Changing an antibody Fv against a HicA family toxin

The target was a bacterial addiction module toxin of the HicA family, possibly just one domain of it. Structures and outcomes here all came from computation, so every change in binding is a prediction that nobody measured.

Target sequence: MGRKLRGISGQEAIEAFKKFGYSQRKGKGSHVNLVKPGSNRLTIPLHTELSVGLLANEIKKAGLTVEEFQELLGR

Starting Fv: VH: QVQLVQSGAEVKKPGSSVKVSCKASGYKFKFYYMNWVRQAPGQGLEWMGRIDPRRGKTDYNGKFKGRVTITADKSTSTAYMELSSLRSEDTAVYYCARESNIVGAFDYWGQGTLVTVSS VL: DIVMTQTPLSLPVTPGEPASISCRSSKSVVFEDTSAYLYWYLQKPGQSPQLLIYQASNRLSGVPDRFSGSGSGTDFTLKISRVEAEDVGVYYCAQTLEPPYTFGGGTKVEIK

This is the structural model for those sequences.
Amino acid sequence: MGRKLRGISGQEAIEAFKKFGYSQRKGKGSHVNLVKPGSNRLTIPLHTELSVGLLANEIKKAGLTVEEFQELLGR
Amino acid sequence: QVQLVQSGAEVKKPGSSVKVSCKASGYKFKFYYMNWVRQAPGQGLEWMGRIDPRRGKTDYNGKFKGRVTITADKSTSTAYMELSSLRSEDTAVYYCARESNIVGAFDYWGQGTLVTVSS
Amino acid sequence: DIVMTQTPLSLPVTPGEPASISCRSSKSVVFEDTSAYLYWYLQKPGQSPQLLIYQASNRLSGVPDRFSGSGSGTDFTLKISRVEAEDVGVYYCAQTLEPPYTFGGGTKVEIK
């Protein structure tokens, strides 16, 4: 969790989850919903830097470890 | 350069088991479901099941009622499909197919493994 | 289980003429207003299936533009604008919205 998740924007997180098969759901607002058949829905705010706690929780909901998420992120 | 290379053809007797391997290369094996699809002679495609190599989680077509076991070895990037209690109607070509993370399609297929079940 | 119904089962075509293949699913294969989890595969004689169209309408890179997919919800169509000899084989639609994944029965396209 820790510093490995610092400095990650909402858009960067969205792109990483898309590499894991999530799709953006059509809609409005300052948040993006990500959906994947058979998986928990994710909600990602469009912030320049995500809260570490928020991002860690969404990673867990996706069934990923932090290390796996970082592989998708390209770090 | 994604490749899926399957083990060779097999001839089996009724009541025995067969285990087909599918060795993957050219991509991060653990991040993609591996599917198994069979095709009896002159027939269509039939999905048998899939495995998430990262978690070992499987989903099976209930038609096979526990006769199918799908496994994966991340250290060798190899998936396996074992079909037990073989019958003559299990004679088919067995394919492995990678499920794309991005689009959900079977984007790469193995060359197929003919399994013949005869007395 | 989502049943996939293809028509026709056999489609003899004159070279250079169009071909059209229908695929109907027993329930919508569109997930939460995002994408259709509907795919088209071609199995040429003696070969493994190969992906042509993903998510109903997108051609895989390298697939000729004479192939087009369309449709929504439960009704989908694959069209070949001008059939060529290399297009012969069996075409399958498939869904990966939910397990068990299911295929249509296939459409055998032949040159007359």

Numbering runs sequentially along each chain. In the starting model, the heavy chain sat on the target's helices. Heavy F31 packed against target F20, E68, E71 and L72, while heavy K30 and R54 formed salt bridges with target E71 and E68. Heavy R54 and R55 hydrogen-bonded to the backbone of target G63, and heavy N101 lay along target K19 to G21.

The light chain covered the neighboring loops. Light F31, Y37 and L97 gathered around target P37, light T34 rested on target S23 and R25, and light E32 paired with target R25 and R41. Each candidate was built on and compared with the parent sequence, meaning the best design up to that point.

1. Heavy G104->H added a side chain in CDR-H3, where the glycine had no steady target contact. It was predicted to make binding stronger and was carried forward. The histidine packed on target G21 and hydrogen-bonded to its backbone. Glycine leaves its backbone exposed, so a polar ring probably suited that spot.

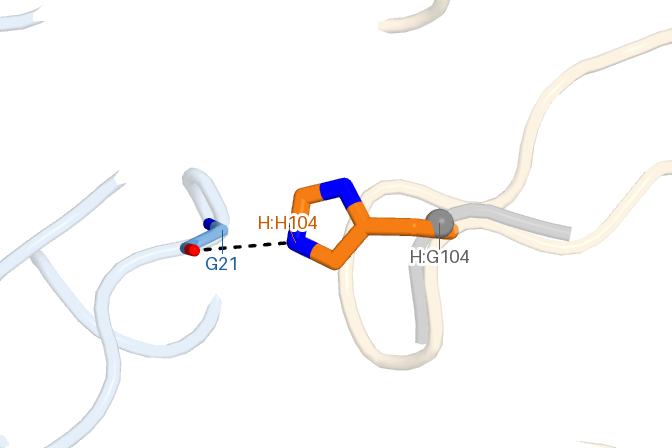
Heavy G104->H beside target G21, with the old residue in gray, the new side chain in orange and target residues in blue. Here and below, any dashes link polar atoms that lie close in one sampled model; the text counts only contacts that most of the models share.

2. Light F31->Y added a hydroxyl to the CDR-L1 ring lying on target V35, K36 and P37. In this variant, the modelled interaction was preserved, and the parent sequence stayed. Tyrosine packed on the same residues, suggesting that the ring did the work.

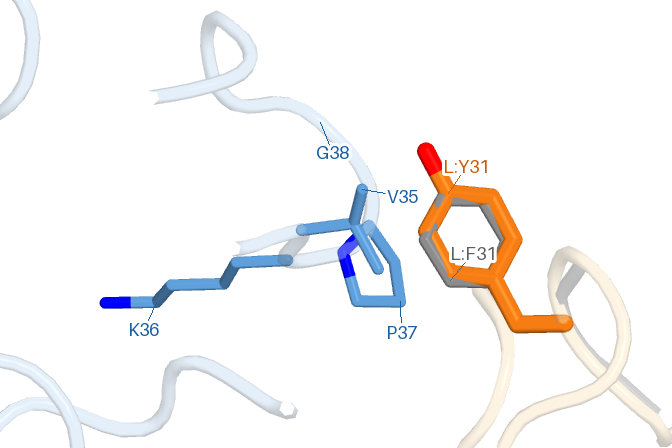
Light F31->Y with target V35, K36, P37 and G38.

3. Light E98->Q removed a charge from a CDR-L3 position with no lasting target contact. Its predicted binding was level with the parent sequence, so it was not kept. Glutamine found no partner either.

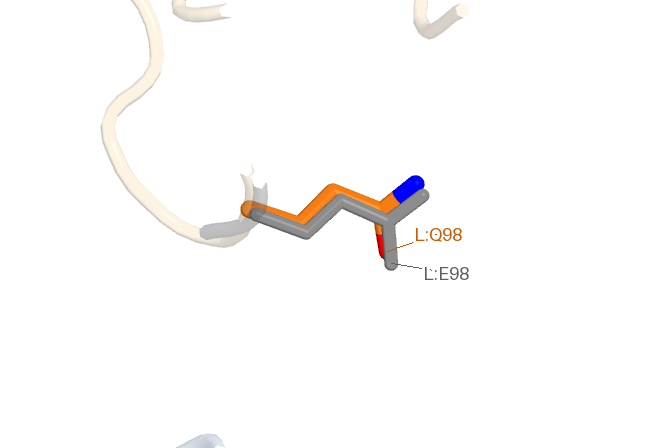
Light E98->Q, with no target residue close enough to draw.

4. Light L97->A shortened a CDR-L3 side chain that only grazed target P37 in the parent sequence. It was predicted to make binding much weaker and was dropped. The candidate could not be placed reliably on the target. So faint a contact does not explain the loss, though leucine may have supported the surrounding loops.

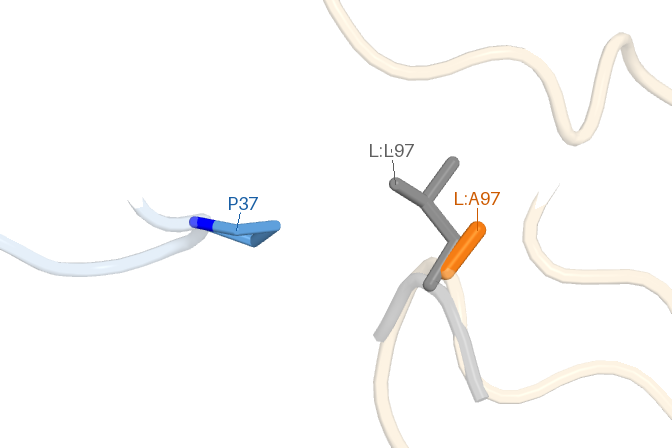
Light L97->A near target P37, with the variant laid onto the earlier design's pose.

5. Heavy K30->R and light Y37->G came together. The CDR-H1 lysine had a salt bridge to target E71, and the CDR-L1 tyrosine packed on target P37. In this variant, the modelled interaction was greatly weakened, and both changes were discarded. No dependable binding arrangement emerged. Losing a whole ring seems more disruptive than exchanging positive residues, but the effects could not be separated.

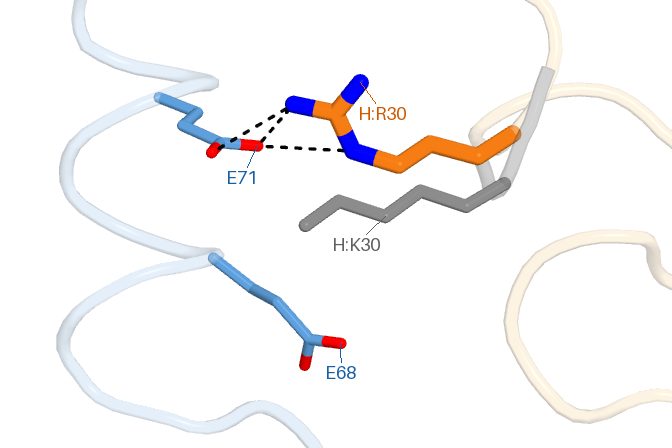
Heavy K30->R with target E68 and E71.

6. Heavy R55->K, in CDR-H2, was paired with light F31->H. The arginine by then just brushed target A62 and G63, while the phenylalanine covered target V35, K36 and P37. Predicted binding fell far below the parent sequence, which was retained. The position on the target became uncertain. A smaller, more polar ring may have fitted that patch poorly, although the lysine could also have contributed.

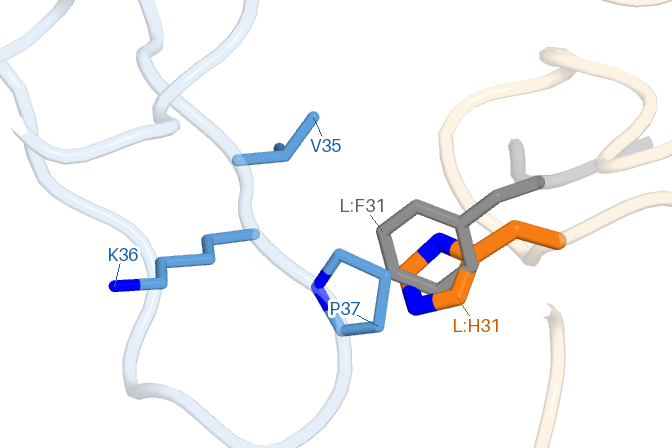
Light F31->H with target V35, K36 and P37.

7. Heavy I102->R came with light V29->L. The CDR-H3 isoleucine had marginal contact with target K18, and the CDR-L1 valine had no steady contact. The pair was predicted to make binding stronger, and both entered the parent sequence. Arginine formed a salt bridge with target E15, while leucine stayed off the target. Elsewhere, heavy N101 lost its backbone hydrogen bond to target G21, and light E32 its salt bridge to target R25. The new charge pair was a plausible source of the gain, but this candidate alone could not establish that.

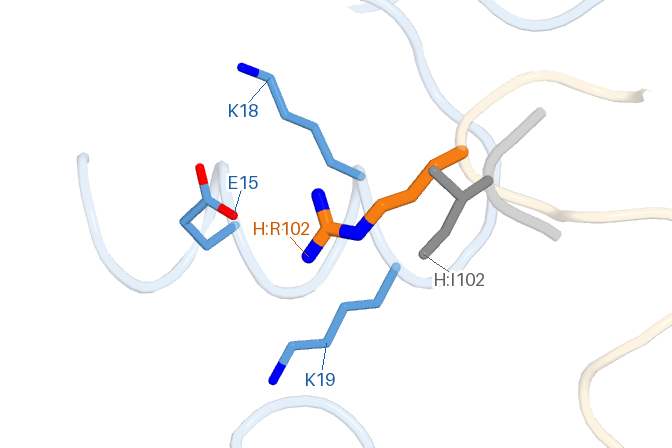
Heavy I102->R with target E15, K18 and K19.

8. Heavy F31->Y and heavy R54->K both altered the helix-facing side. The phenylalanine packed on target F20, E68, E71 and L72. The arginine packed on target F20 and E68, formed a salt bridge with E68 and hydrogen-bonded to the G63 backbone. In this variant, the modelled interaction was weakened, and neither change was kept.

Tyrosine touched only target E68, and lysine kept only the salt bridge. The salt bridges from heavy K30 and R102 also disappeared, although the two bonds lost in candidate 7 returned. A hydroxyl may not have suited this partly hydrophobic site, and lysine lacks arginine's flat, hydrogen-bonding head. Either could have been responsible.

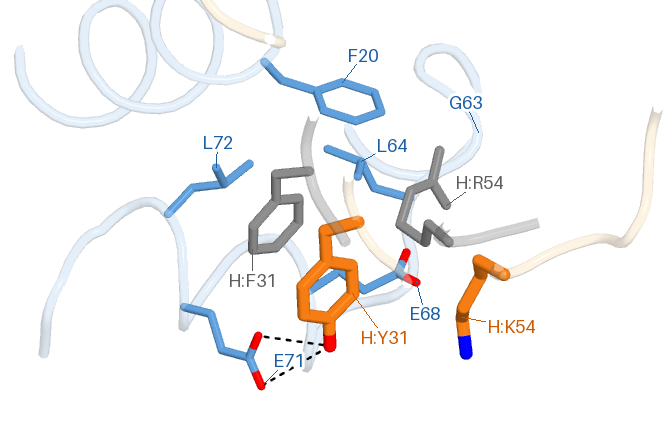
Heavy F31->Y and R54->K with target F20, G63, L64, E68, E71 and L72.

9. Light F31->Y was tried on the updated parent sequence, where the ring still lay on target V35, K36 and P37. It came out level in predicted binding and was left out. Tyrosine reproduced the packing, with no apparent benefit from its hydroxyl.

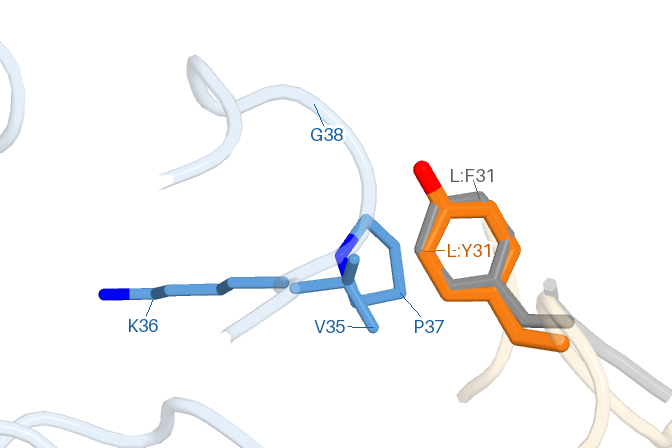
Light F31->Y beside target V35 through G38.

10. Heavy N101->D put a negative charge on a CDR-H3 residue that packed on target F20. It was predicted to make binding no different, so asparagine stayed. Aspartate formed a salt bridge with target R75 and a backbone-to-backbone hydrogen bond with target G21. The lost packing, or the cost of pulling a charge out of water, may have offset those gains.

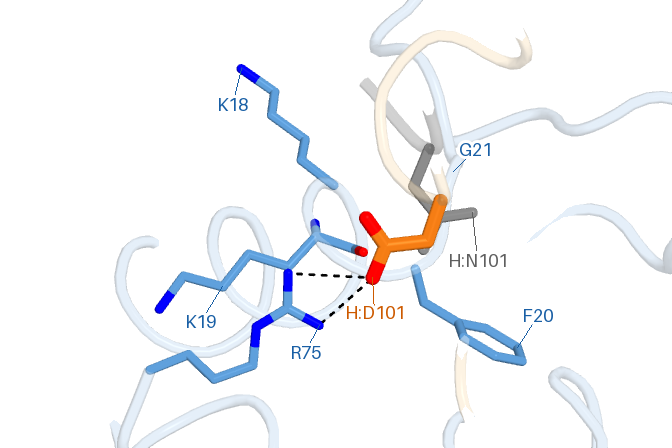
Heavy N101->D with target K18, K19, F20, G21 and R75.

11. Light Y37->D replaced the ring against target P37 with a short acid. In this variant, the modelled interaction was weakened, and the change was rejected. Aspartate held no steady contact, probably because it offered little nonpolar surface to the proline.

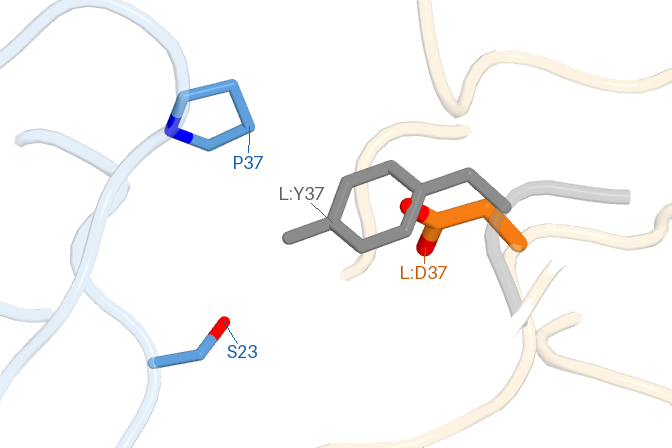
Light Y37->D with target S23 and P37.

12. Light F31->V put a small, branched side chain in place of the ring on target V35, K36 and P37. Predicted binding dropped far below the parent sequence, so phenylalanine stayed. The model gave no trustworthy placement. Since tyrosine had been tolerated, this patch seemed to need a broad ring more than hydrophobicity alone.

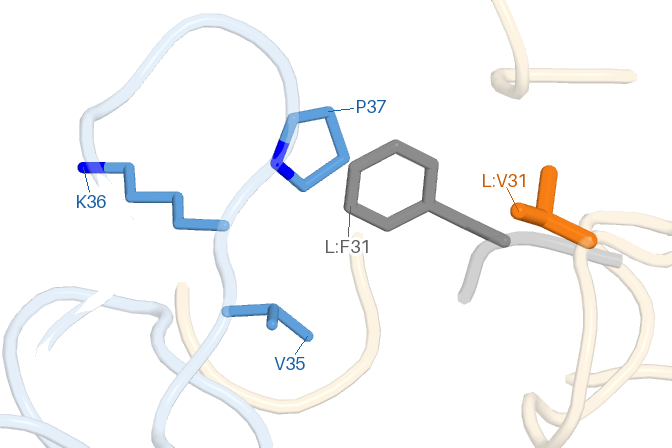
Light F31->V with target V35, K36 and P37.

13. Light S35->F enlarged a CDR-L1 residue that had no regular contact with the target. It was predicted to make binding much stronger and joined the parent sequence. Phenylalanine packed on target S23, taking over that contact from light T34, and light E32 regained its salt bridge to target R25. The ring likely covered surface beyond serine's reach and may have helped seat the loop.

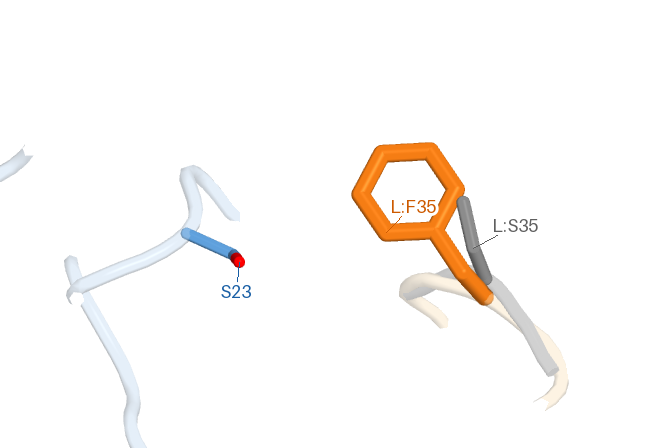
Light S35->F with target S23.

14. Light F31->Y was combined with light Y101->H. The former position packed on target V35, K36 and P37, and the latter, in CDR-L3, had no steady contact. In this variant, the modelled interaction was preserved, and neither change was adopted. The new tyrosine kept the packing and the histidine stayed clear of the target, consistent with the flat result.

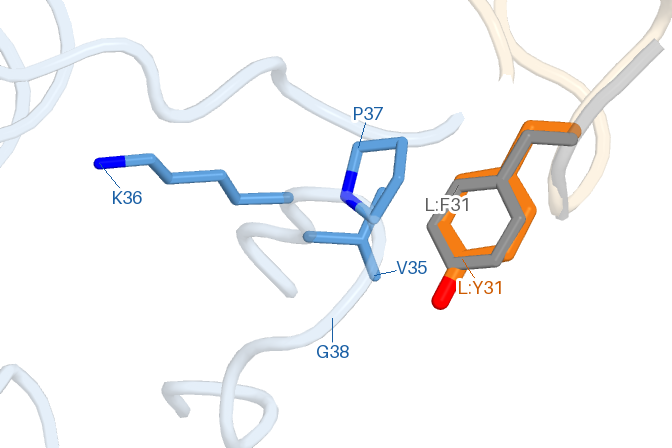
Light F31->Y against target V35, K36, P37 and G38.

15. Light F31->Y and light E98->Q paired a change on the target's V35 to P37 patch with one away from the contact surface. Predicted binding was level with the parent sequence, which stayed as it was. Tyrosine held the same contacts and glutamine made none. Light E32 added packing on target R25, without evident benefit.

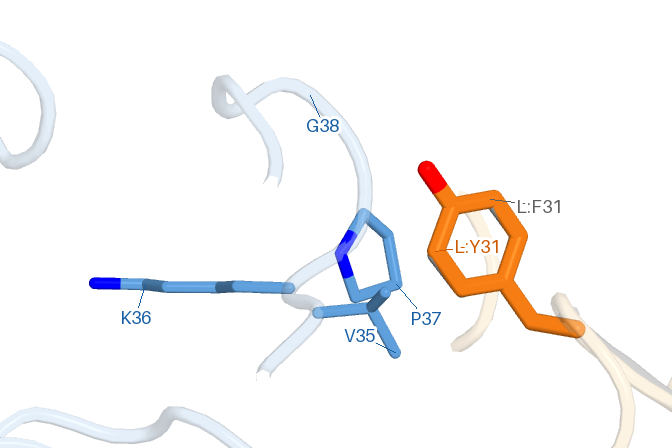
Light F31->Y near target V35 through G38.

16. Light F31->Y was tried alone with light F35 in place, again replacing the ring on target V35, K36 and P37. It was predicted to make binding no different and was not kept. The packing was unchanged, so the two rings still looked interchangeable.

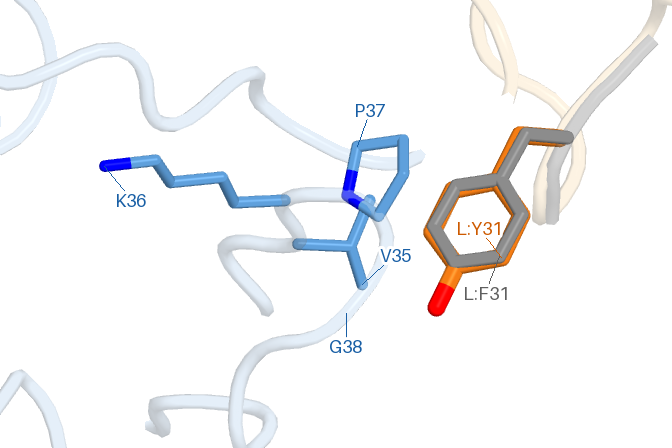
Light F31->Y alongside target V35, K36, P37 and G38.

17. Light Y37->L exchanged the ring on target P37 for an aliphatic side chain. In this variant, the modelled interaction was preserved, and tyrosine was retained. Leucine only skimmed the proline, but heavy H104 now packed on it, while light E32 lost its salt bridge to target R25. Nonpolar bulk, perhaps helped by the histidine, apparently sufficed where aspartate had not.

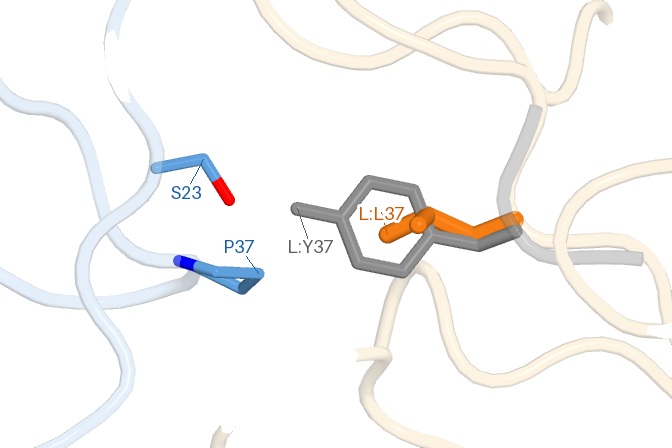
Light Y37->L with target S23 and P37.

18. Heavy R102->I restored the original residue in place of the arginine paired with target E15. Predicted binding fell far below the parent sequence, so arginine stayed. Isoleucine made only glancing contact with target K18. Heavy N101 regained its backbone bond to target G21 and light T34 its packing on target S23, but these did not compensate. Because light L29 remained, this isolated the arginine's contribution and supported it as the source of the gain in candidate 7.

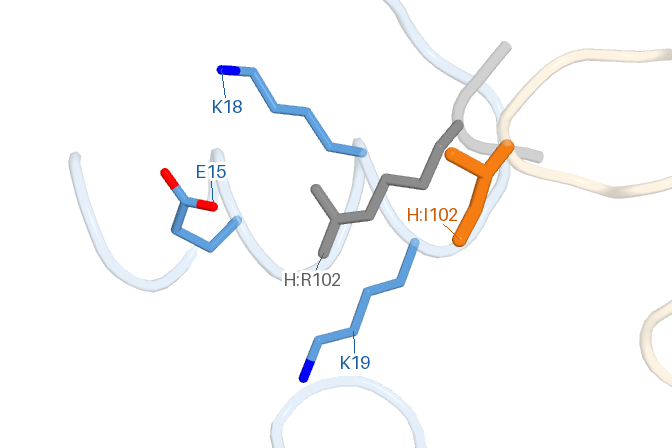
Heavy R102->I with target E15, K18 and K19.

The best design overall was candidate 13, carrying heavy G104->H and I102->R with light V29->L and S35->F. Its predicted binding was far better than the starting design's, and its interface was modelled with confidence.

Final Fv: VH: QVQLVQSGAEVKKPGSSVKVSCKASGYKFKFYYMNWVRQAPGQGLEWMGRIDPRRGKTDYNGKFKGRVTITADKSTSTAYMELSSLRSEDTAVYYCARESNRVHAFDYWGQGTLVTVSS VL: DIVMTQTPLSLPVTPGEPASISCRSSKSLVFEDTFAYLYWYLQKPGQSPQLLIYQASNRLSGVPDRFSGSGSGTDFTLKISRVEAEDVGVYYCAQTLEPPYTFGGGTKVEIK

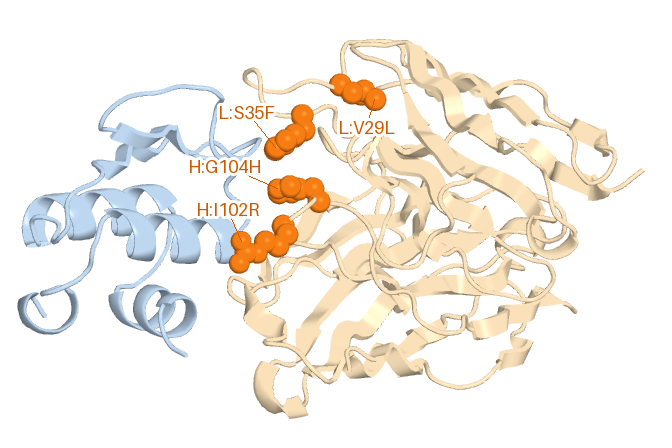
The whole final complex, with the target in pale blue, the binder in pale orange and the side chains that differ from the start as orange spheres.

On the target's helices, the predictions favored positive side chains facing the glutamates: heavy R102 at target E15, heavy R54 at target E68 and heavy K30 at target E71. Heavy F31 supplied nonpolar packing against target F20 and L72. Along the exposed backbone of target K19 to G21, they favored polar residues, with histidine at heavy 104 and either asparagine or aspartate at heavy 101.

On the loops, they favored phenylalanine or tyrosine at light 31 over target V35 to P37, phenylalanine at light 35 over target S23, and tyrosine or leucine at light 37. In the final model, acidic light E32 paired with target R25 and R41, and light D33 with R25, though neither was varied.

The predictions argued against shrinking light F31 or L97, placing an acid at light 37, removing heavy R102, or changing heavy F31 and R54 together to tyrosine and lysine. All three predicted gains came where a larger side chain reached target surface that the old residue had left nearly untouched.